Nanobody design against a Bacteroidota superoxide dismutase

Target, superoxide dismutase from Bacteroidota (possibly a single domain): MKIIAIDRIMPSASDERIREVVIQEAIHTWVLYSNDVIRELYFRKDRPGVVLVLECPSVGDARMLLSSFPLVKAGVIEFDIIPVGYFVPFGTLFSQDLMERLH

Starting nanobody, numbered sequentially along the chain, as is the target: QVQLQESGGGLVQAGGSLTLSCAVSGLTLSNYLFGWFRQAPGKEREFVAAIDWSGGTTYYTDSVKGRFTISRDNAKNTVFLQMNSLKPEDTAVYYCAAANLLYWYFPPRAGLVDYWGQGTQVTVSS

Computed backbone of the complex, before any changes:
């Protein structure tokens, strides 16, 4: 299933803690991206932060995967997990019922 | 050696405008987020605006949105802050700042800044 993951910065995040783990975060993210675990990743342009696109068997698997991130382990960020699927209206656009309504 | 040199500070009347400049040397600019912080007397240094050198993505603190514009000139290795509709509460020392893009999850924060300029005074009279 496709998962959208969006980070949140935790209020307790300290600059020292961030500096300790940020290089490991970048390496961890690269490894997951280069192994197709993370399918897409983006830097947000409306505010600082990231958007990850994952392919996982379940929300539970996505949560376990995202919990392995160094910044998550350090309590600096959490991820909001949004399962997404096929856009149903497009699947019905060419149904026989709809095509009959058009002619 | 890394140098961030601010210029363009001064005294201006409320409602007026100023442009700050920050000349940058000694960095691979595409690896950095550049920006401005300010410090009013008796207050902590606060974030004002930032720009990613490669992508041109900009960030602003809420109190300056719509009034201040950050930009860069690749040919001059210079970051600018255009300050319009200035208010007395904008009075502060303004610091140019550079932070490594490895901090990409976070808004620019003083504790994550790698290099600071010397500062330039901006005074807005009523």
């Amino acid at each position: 299933m496709k998962i959208i993951a969006i980070d949140r910065i935790m209020p307790s995040a300290s600059d020292e803690r961030i500096r300790e783990v940020v290089i490991q975060e970048a390496i961890h993210t690269w490894v997951l991206y280069s192994n197709d675990v993370i399918r897409e990743l983006y830097f947000r342009k409306d505010r600082p932060g990231v958007v990850l696109v994952l392919e996982c068997p379940s929300v539970g698997d996505a949560r376990m995967l995202l919990s392995s991130f160094p910044l998550v382990k350090a309590g600096v960020i959490e991820f909001d997990i949004i399962p997404v699927g096929y856009f149903v209206p497009f699947g019905t656009l060419f149904s026989q019922d709809l095509m009959e309504r058009l002619h | 050696q890394v140098q961030l040199q601010e210029s363009g500070g001064g005294l201006v009347q409320a409602g007026g405008s100023l442009t700050l400049s920050c000349a940058v040397s000694g960095l691979t600019l595409s690896n950095y987020l550049f920006g401005w912080f300010r410090q009013a007397p008796g207050k902590e240094r606060e974030f004002v605006a930032a720009i990613d050198w490669s992508g041109g993505t900009t960030y602003y603190t809420d109190s300056v949105k719509g009034r201040f514009t950050i930009s860069r000139d690749n040919a001059k290795n210079t970051v600018f802050l255009q300050m319009n509709s200035l208010k007395p509460e904008d009075t502060a020392v303004y610091y140019c700042a550079a932070a490594n893009l490895l901090y990409w999850y976070f808004p620019p924060r003083a504790g994550l800044v790698d290099y600071w300029g010397q500062g330039t005074q901006v005074t807005v009279s009523s």

All structures and binding outcomes here come from computation, and none is an experimental measurement.

1. The first candidate carries T57S and L112I, and is predicted to impair binding. In the parent, which is the starting design, binder Thr57 in CDR2 rests against target Lys45, while Leu112 in CDR3 lies against target Asp15 and Ile18. The candidate has no reliable modelled pose, so its new contacts are unknown. Both edits look conservative, but serine lacks a methyl group and isoleucine branches closer to the backbone. Either could spoil a close fit.

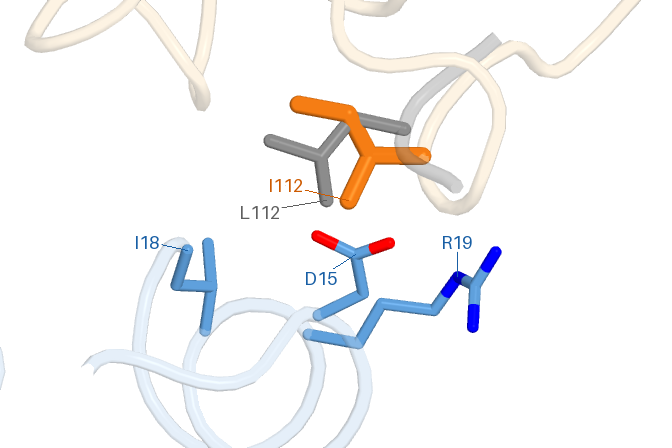
L112I beside target Asp15, Ile18 and Arg19, with the old side chain in gray, the new one in orange and target residues in blue. The close-ups each come from a single predicted structure, whose polar contacts are dashed; the discussion ignores those that don't recur across predictions.

2. With L112N and V113Q, predicted affinity falls sharply. The parent's Leu112 covers target Asp15 and Ile18, and the backbone of its Val113 hydrogen-bonds to target Arg19. No dependable pose emerges after the edits. Glutamine could in principle keep a backbone bond, so I suspect the polar asparagine next to Ile18, although the pair cannot be separated.

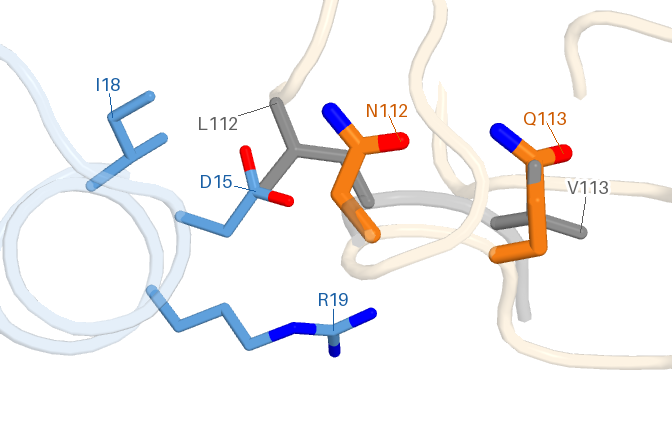
L112N and V113Q with target Asp15, Ile18 and Arg19.

3. Combining Y105D and G111P in CDR3 is expected to hurt. Binder Tyr105 originally sits against target Glu25, Val50 and Leu71, and the Gly111 backbone hydrogen-bonds to target Arg19. The candidate cannot be placed with confidence. Aspartate would bring a negative charge toward Glu25 while giving up the ring's packing, and proline restricts a backbone that glycine leaves flexible. Both are plausible liabilities.

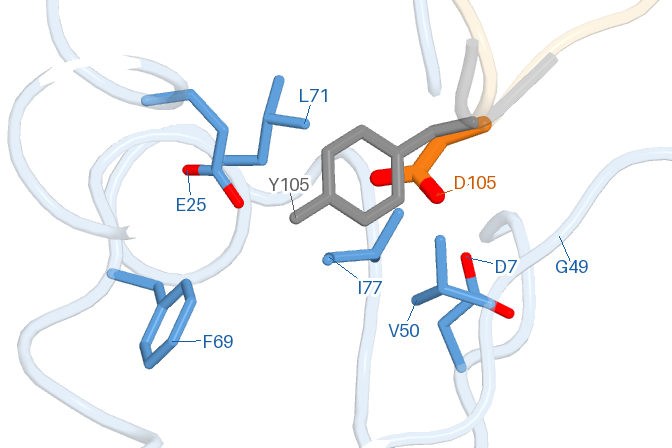
Y105D with target Asp7, Glu25, Gly49, Val50, Phe69, Leu71 and Ile77.

4. T57I together with Y105R is predicted to improve binding. Binder Ile57 touches target Lys45, as threonine did. Arg105 keeps the tyrosine's contacts with target Val50 and Leu71, adds Phe43 and Gly49, and forms salt bridges with Asp7 and Glu25. Its backbone also hydrogen-bonds to that of Gly49, while binder Phe106 loses target Val76. Arginine seems well suited to this site, with a long stem for the nonpolar residues and a positive tip for the acids, though Ile57 may contribute too. This candidate becomes the parent.

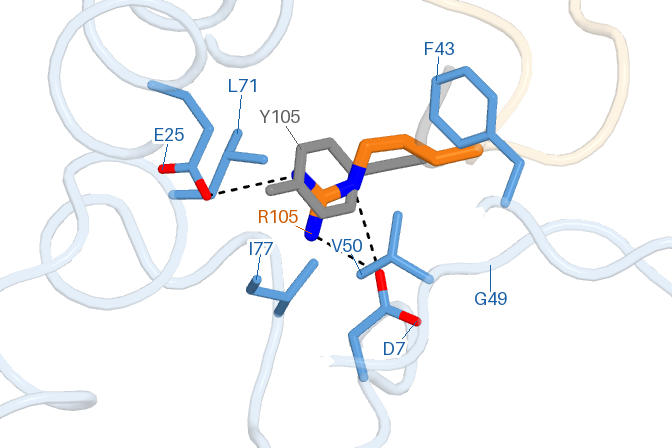
Y105R with target Asp7, Glu25, Phe43, Gly49, Val50, Leu71 and Ile77.

5. Y103T, on its own, is predicted to be strongly deleterious. The parent's Tyr103, in CDR3, lies across Ile18 and Val22 on a target helix, whereas threonine makes no lasting contact. Binder Arg109 also loses its hydrogen bond to the backbone of target Ala13. New packing elsewhere (binder Ile57 on Phe43, Phe106 on Val76 and Pro107 on Ile9) does not compensate. As a single edit, this is good evidence that the tyrosine matters, probably because its broad ring reaches a surface that threonine cannot.

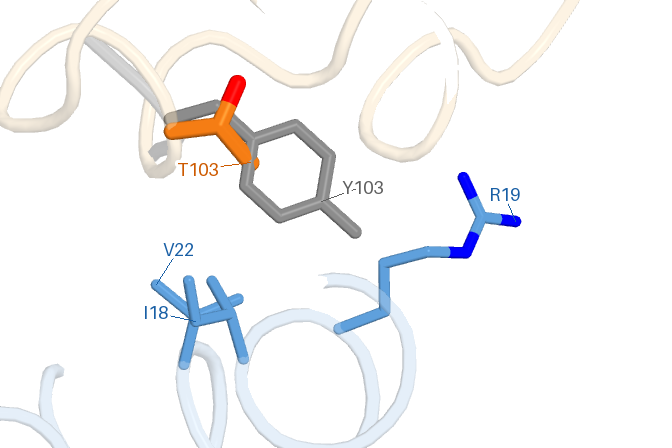
Y103T with target Ile18, Arg19 and Val22.

6. The CDR3 pair L102G and D114Q is predicted to destabilize the complex severely. Binder Leu102 packs against target Ala26, but glycine only grazes Val22. Asp114 forms a salt bridge with target Arg19, and neutral glutamine holds no steady contact. Binder Phe106 regains target Val76, to little avail. Lost packing, a looser loop and the missing charge pair could all play a part.

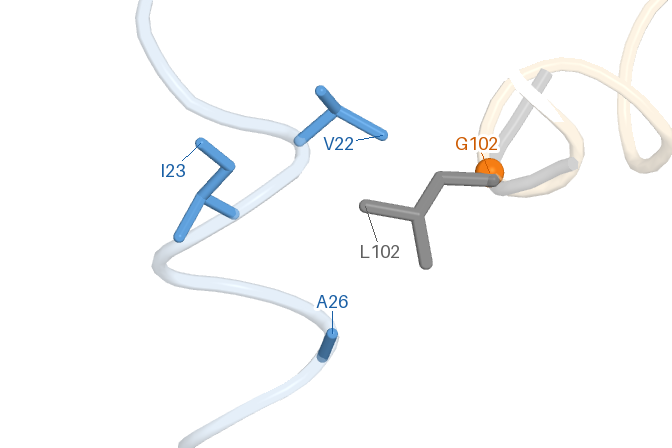
L102G with target Val22, Ile23 and Ala26.

7. Y59D plus L101V is predicted to be roughly neutral. Binder Tyr59 in CDR2 leans on target Arg47 and Pro48, and aspartate gives up both contacts without pairing with the arginine. At CDR3 position 101, leucine and valine alike only brush target Phe43. Binder Pro107 picks up Pro48, which may offset the missing ring. Tyr59 therefore looks less critical than Tyr103, but the parent stays unchanged.

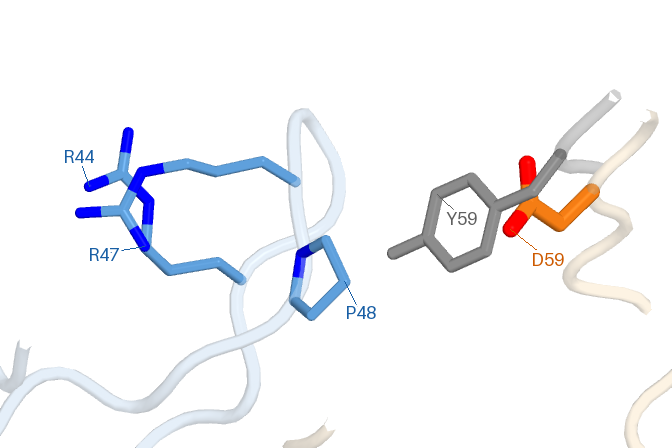
Y59D with target Arg44, Arg47 and Pro48.

8. Predicted affinity falls with I57W and G111K. Tryptophan rests on target Lys45 just as isoleucine does, so its bulk finds no new partner. Lys111 keeps the backbone hydrogen bond to target Arg19 and touches Asp15, though without a salt bridge. Meanwhile, binder Arg109 loses its bond to the backbone of target Ala13. A side chain at 111 may disturb this part of CDR3, but the tryptophan could also be responsible.

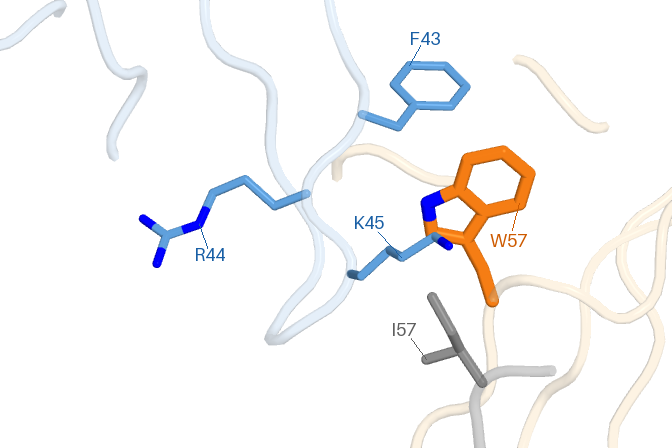
I57W with target Phe43, Arg44 and Lys45.

9. R105D with R109F is expected to hurt badly. In the parent, Arg105 pairs with target Asp7 and Glu25, and Arg109 pairs with Asp15 while hydrogen-bonding to the Ala13 backbone. The candidate yields no trustworthy pose. Aspartate would face like charges, and phenylalanine can replace neither of Arg109's polar interactions, so the likely cause is lost charge complementarity at one or both sites.

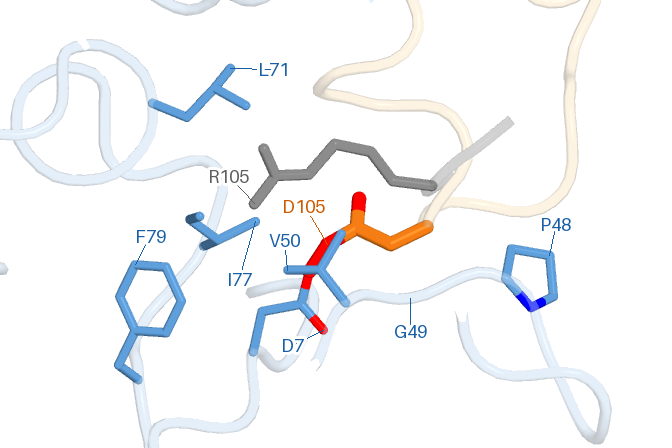
R105D with target Asp7, Pro48, Gly49, Val50, Leu71, Ile77 and Phe79.

10. The single CDR3 edit W104L is predicted to stabilize the complex. Leucine packs on target Phe43, as tryptophan did, and the differences appear around it. Binder Ile57 shifts from target Lys45 to Phe43, Tyr59 gains a hydrogen bond to the Arg44 backbone, and Pro107 meets Ile9. Binder Phe106 lets go of Ile9, and Arg105 stops packing on Gly49. My inference is that the smaller side chain still covers Phe43 while letting CDR2 settle closer. Leu104 is carried forward in the new parent.

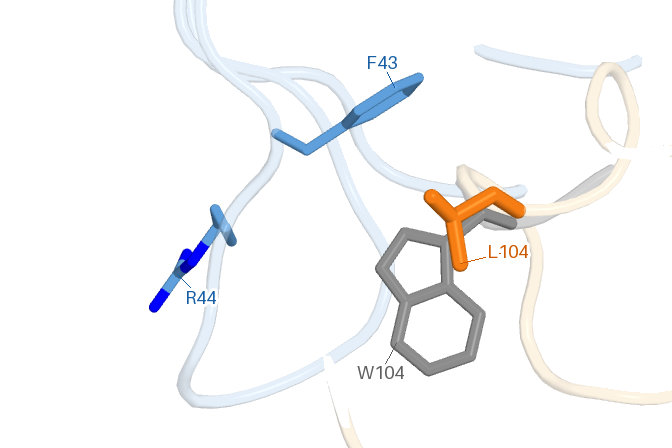
W104L with target Phe43 and Arg44.

11. R105L and P107I are predicted to be deleterious together. Binder Leu105 packs against target Phe43, Gly49 and Val50, but lacks the arginine's salt bridges to Asp7 and Glu25, its contact with Leu71 and its backbone bond to Gly49. Pro107 touches target Ile9, whereas isoleucine barely reaches Pro48. Binder Phe106 gains Ile9 and Val76, and Leu112 gains Arg19. The result suggests that nonpolar packing cannot replace the charge at 105, though removing the proline may also cost something.

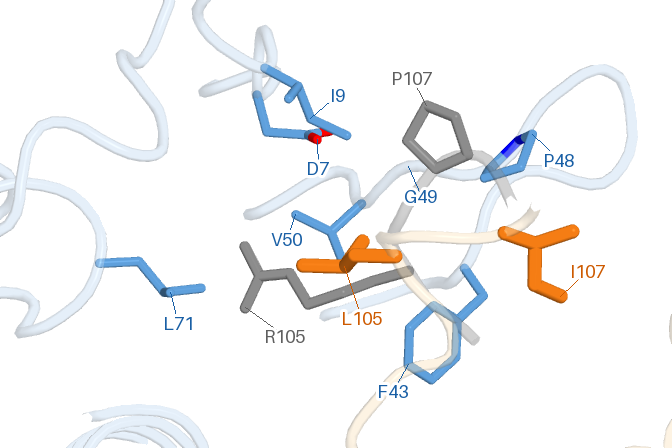
R105L and P107I with target Asp7, Ile9, Phe43, Pro48, Gly49, Val50 and Leu71.

12. Y103N and L104V bring a large drop in predicted affinity. The parent's Tyr103 covers target Ile18, Arg19 and Val22, while asparagine only skims Ile18 and Val22. Val104 still contacts target Phe43, but binder Tyr59 loses both Arg47 and its bond to the Arg44 backbone. Binder Phe106 recovers Ile9 and Asp114 pairs with Arg19, without rescuing the candidate. Given candidate 5, the missing ring is the likelier cause, although valine may be too short at 104.

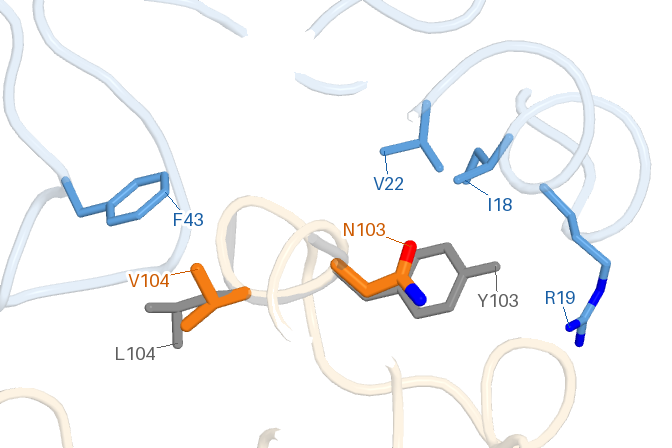
Y103N and L104V with target Ile18, Arg19, Val22 and Phe43.

13. Making L102M and Y103L is predicted to impair binding. Binder Leu102 touches target Val22 in this parent, and methionine reaches Ala26 instead. Leu103 keeps Val22 but drops the tyrosine's contacts with Ile18 and Arg19. Elsewhere, binder Phe106 gains Ile9, and the backbones of Leu112 and Val113 hydrogen-bond to Arg19. The loss is milder than with threonine or asparagine at 103, consistent with leucine doing part of the ring's job, though the accompanying edits differ.

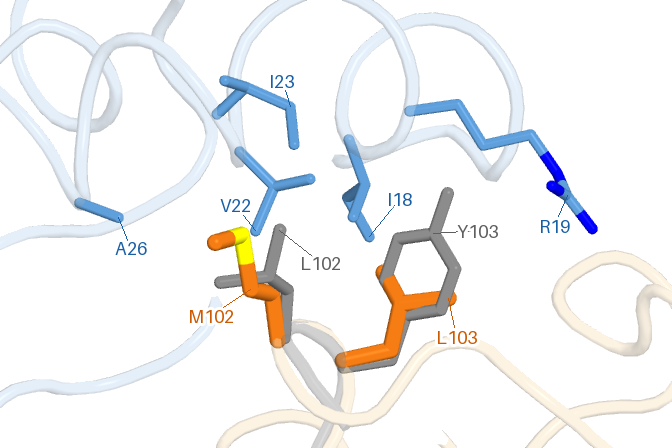
L102M and Y103L with target Ile18, Arg19, Val22, Ile23 and Ala26.

14. L29S with P108S is expected to help. Position 29, in CDR1, has no steady target contact before or after, and Ser108 in CDR3 loses the proline's faint touch on target Pro48. Elsewhere, the backbone of binder Gly56 gains a hydrogen bond to target Lys45, and Phe106 gains Ile9 and Val76. Arg105 loses Leu71 and its backbone bond to Gly49, and Pro107 leaves Ile9. The serines' own contacts do not explain the gain, which may come from a change in loop shape. Both edits pass into the new parent.

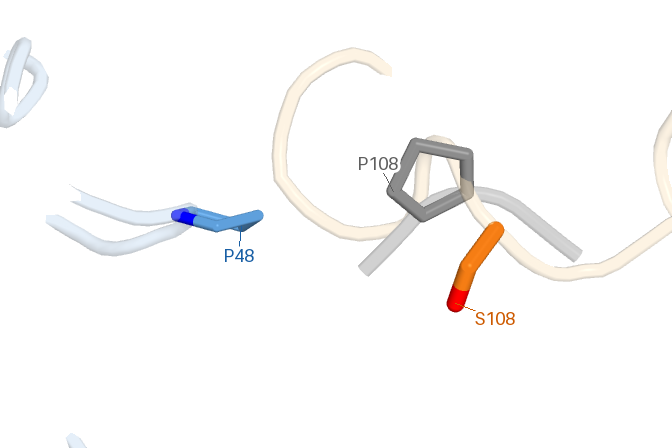
P108S with target Pro48.

15. Y103K combined with R109Y is predicted to destabilize the complex greatly. The parent's Tyr103 covers target Ile18, Arg19 and Val22. Its Arg109 lies along Ala13, Asp15 and Ile18, with a salt bridge to Asp15 and a hydrogen bond to the Ala13 backbone. No convincing pose is found for the candidate. Lysine would put a positive charge near Arg19, while tyrosine would remove the one facing Asp15, and either could be damaging.

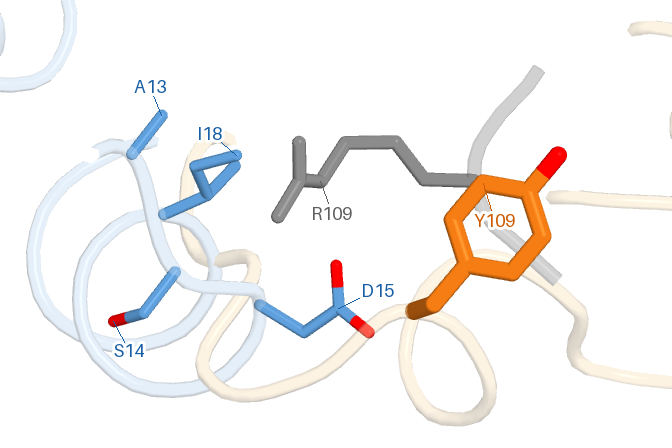
R109Y, with the candidate laid onto the earlier design's pose, beside target Ala13, Ser14, Asp15 and Ile18.

16. For R105Y and L112E, predicted affinity falls steeply. Binder Arg105 bridges target Asp7 and Glu25 and packs on Gly49 and Val50, while Leu112 sits against Asp15, Ile18 and Arg19. The candidate's pose is too uncertain to read. Tyr105 is compatible with a modelled complex in the starting design, which casts suspicion on a glutamate beside Asp15 and Ile18. Losing the arginine's salt bridges probably adds to the cost.

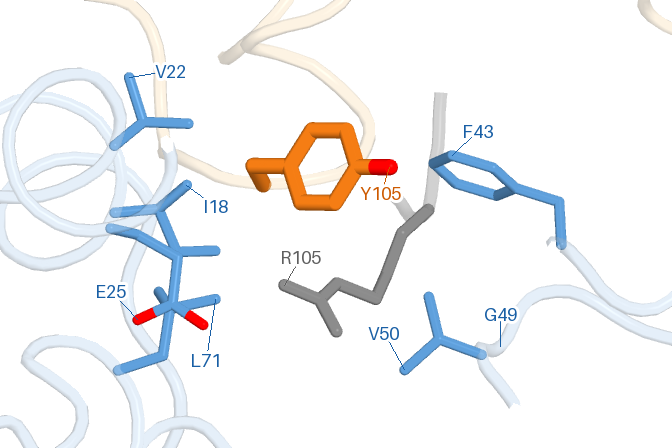
R105Y, with the candidate laid onto the earlier design's pose, beside target Ile18, Val22, Glu25, Phe43, Gly49, Val50 and Leu71.

The best design overall is candidate 14, carrying L29S, T57I, W104L, Y105R and P108S. It has a confidently modelled interface and is predicted to bind far better than the start.

Final sequence: QVQLQESGGGLVQAGGSLTLSCAVSGLTSSNYLFGWFRQAPGKEREFVAAIDWSGGITYYTDSVKGRFTISRDNAKNTVFLQMNSLKPEDTAVYYCAAANLLYLRFPSRAGLVDYWGQGTQVTVSS

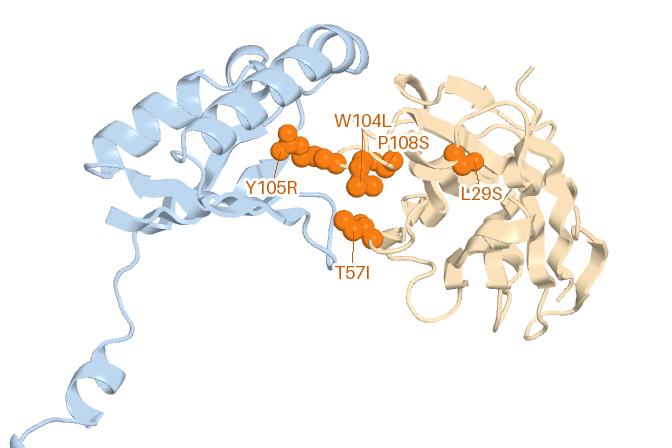
The whole final complex, with the target in pale blue, the binder in pale orange and side chains that differ from the start as orange spheres.

For this target, the predictions favor an interface carried mainly by CDR3. They favor tyrosine at binder position 103 to cover target Ile18, Arg19 and Val22, and leucine over tryptophan at 104 against Phe43. Those preferences have the cleanest support, since each rests on a single edit. Paired edits point to arginine at 105 for target Asp7 and Glu25, arginine at 109 for Asp15 and the Ala13 backbone, leucines at 102 and 112 against the helix, and glycine at 111 beside Arg19. Binder Phe106, never edited, occupies the nonpolar patch of target Ile9, Ile18, Leu71 and Val76. CDR2 adds support along target residues 43 to 48 through Gly56, Ile57 and the apparently more replaceable Tyr59, and the serines at 29 and 108 seem to help indirectly.

The predictions argue against small or polar replacements for binder Tyr103, acidic or purely nonpolar residues at 105, aromatic substitutes for Arg109, and polar or acidic residues at 112. They favor nonpolar side chains sized to their sites, with positive charges placed where they can reach the target's acids.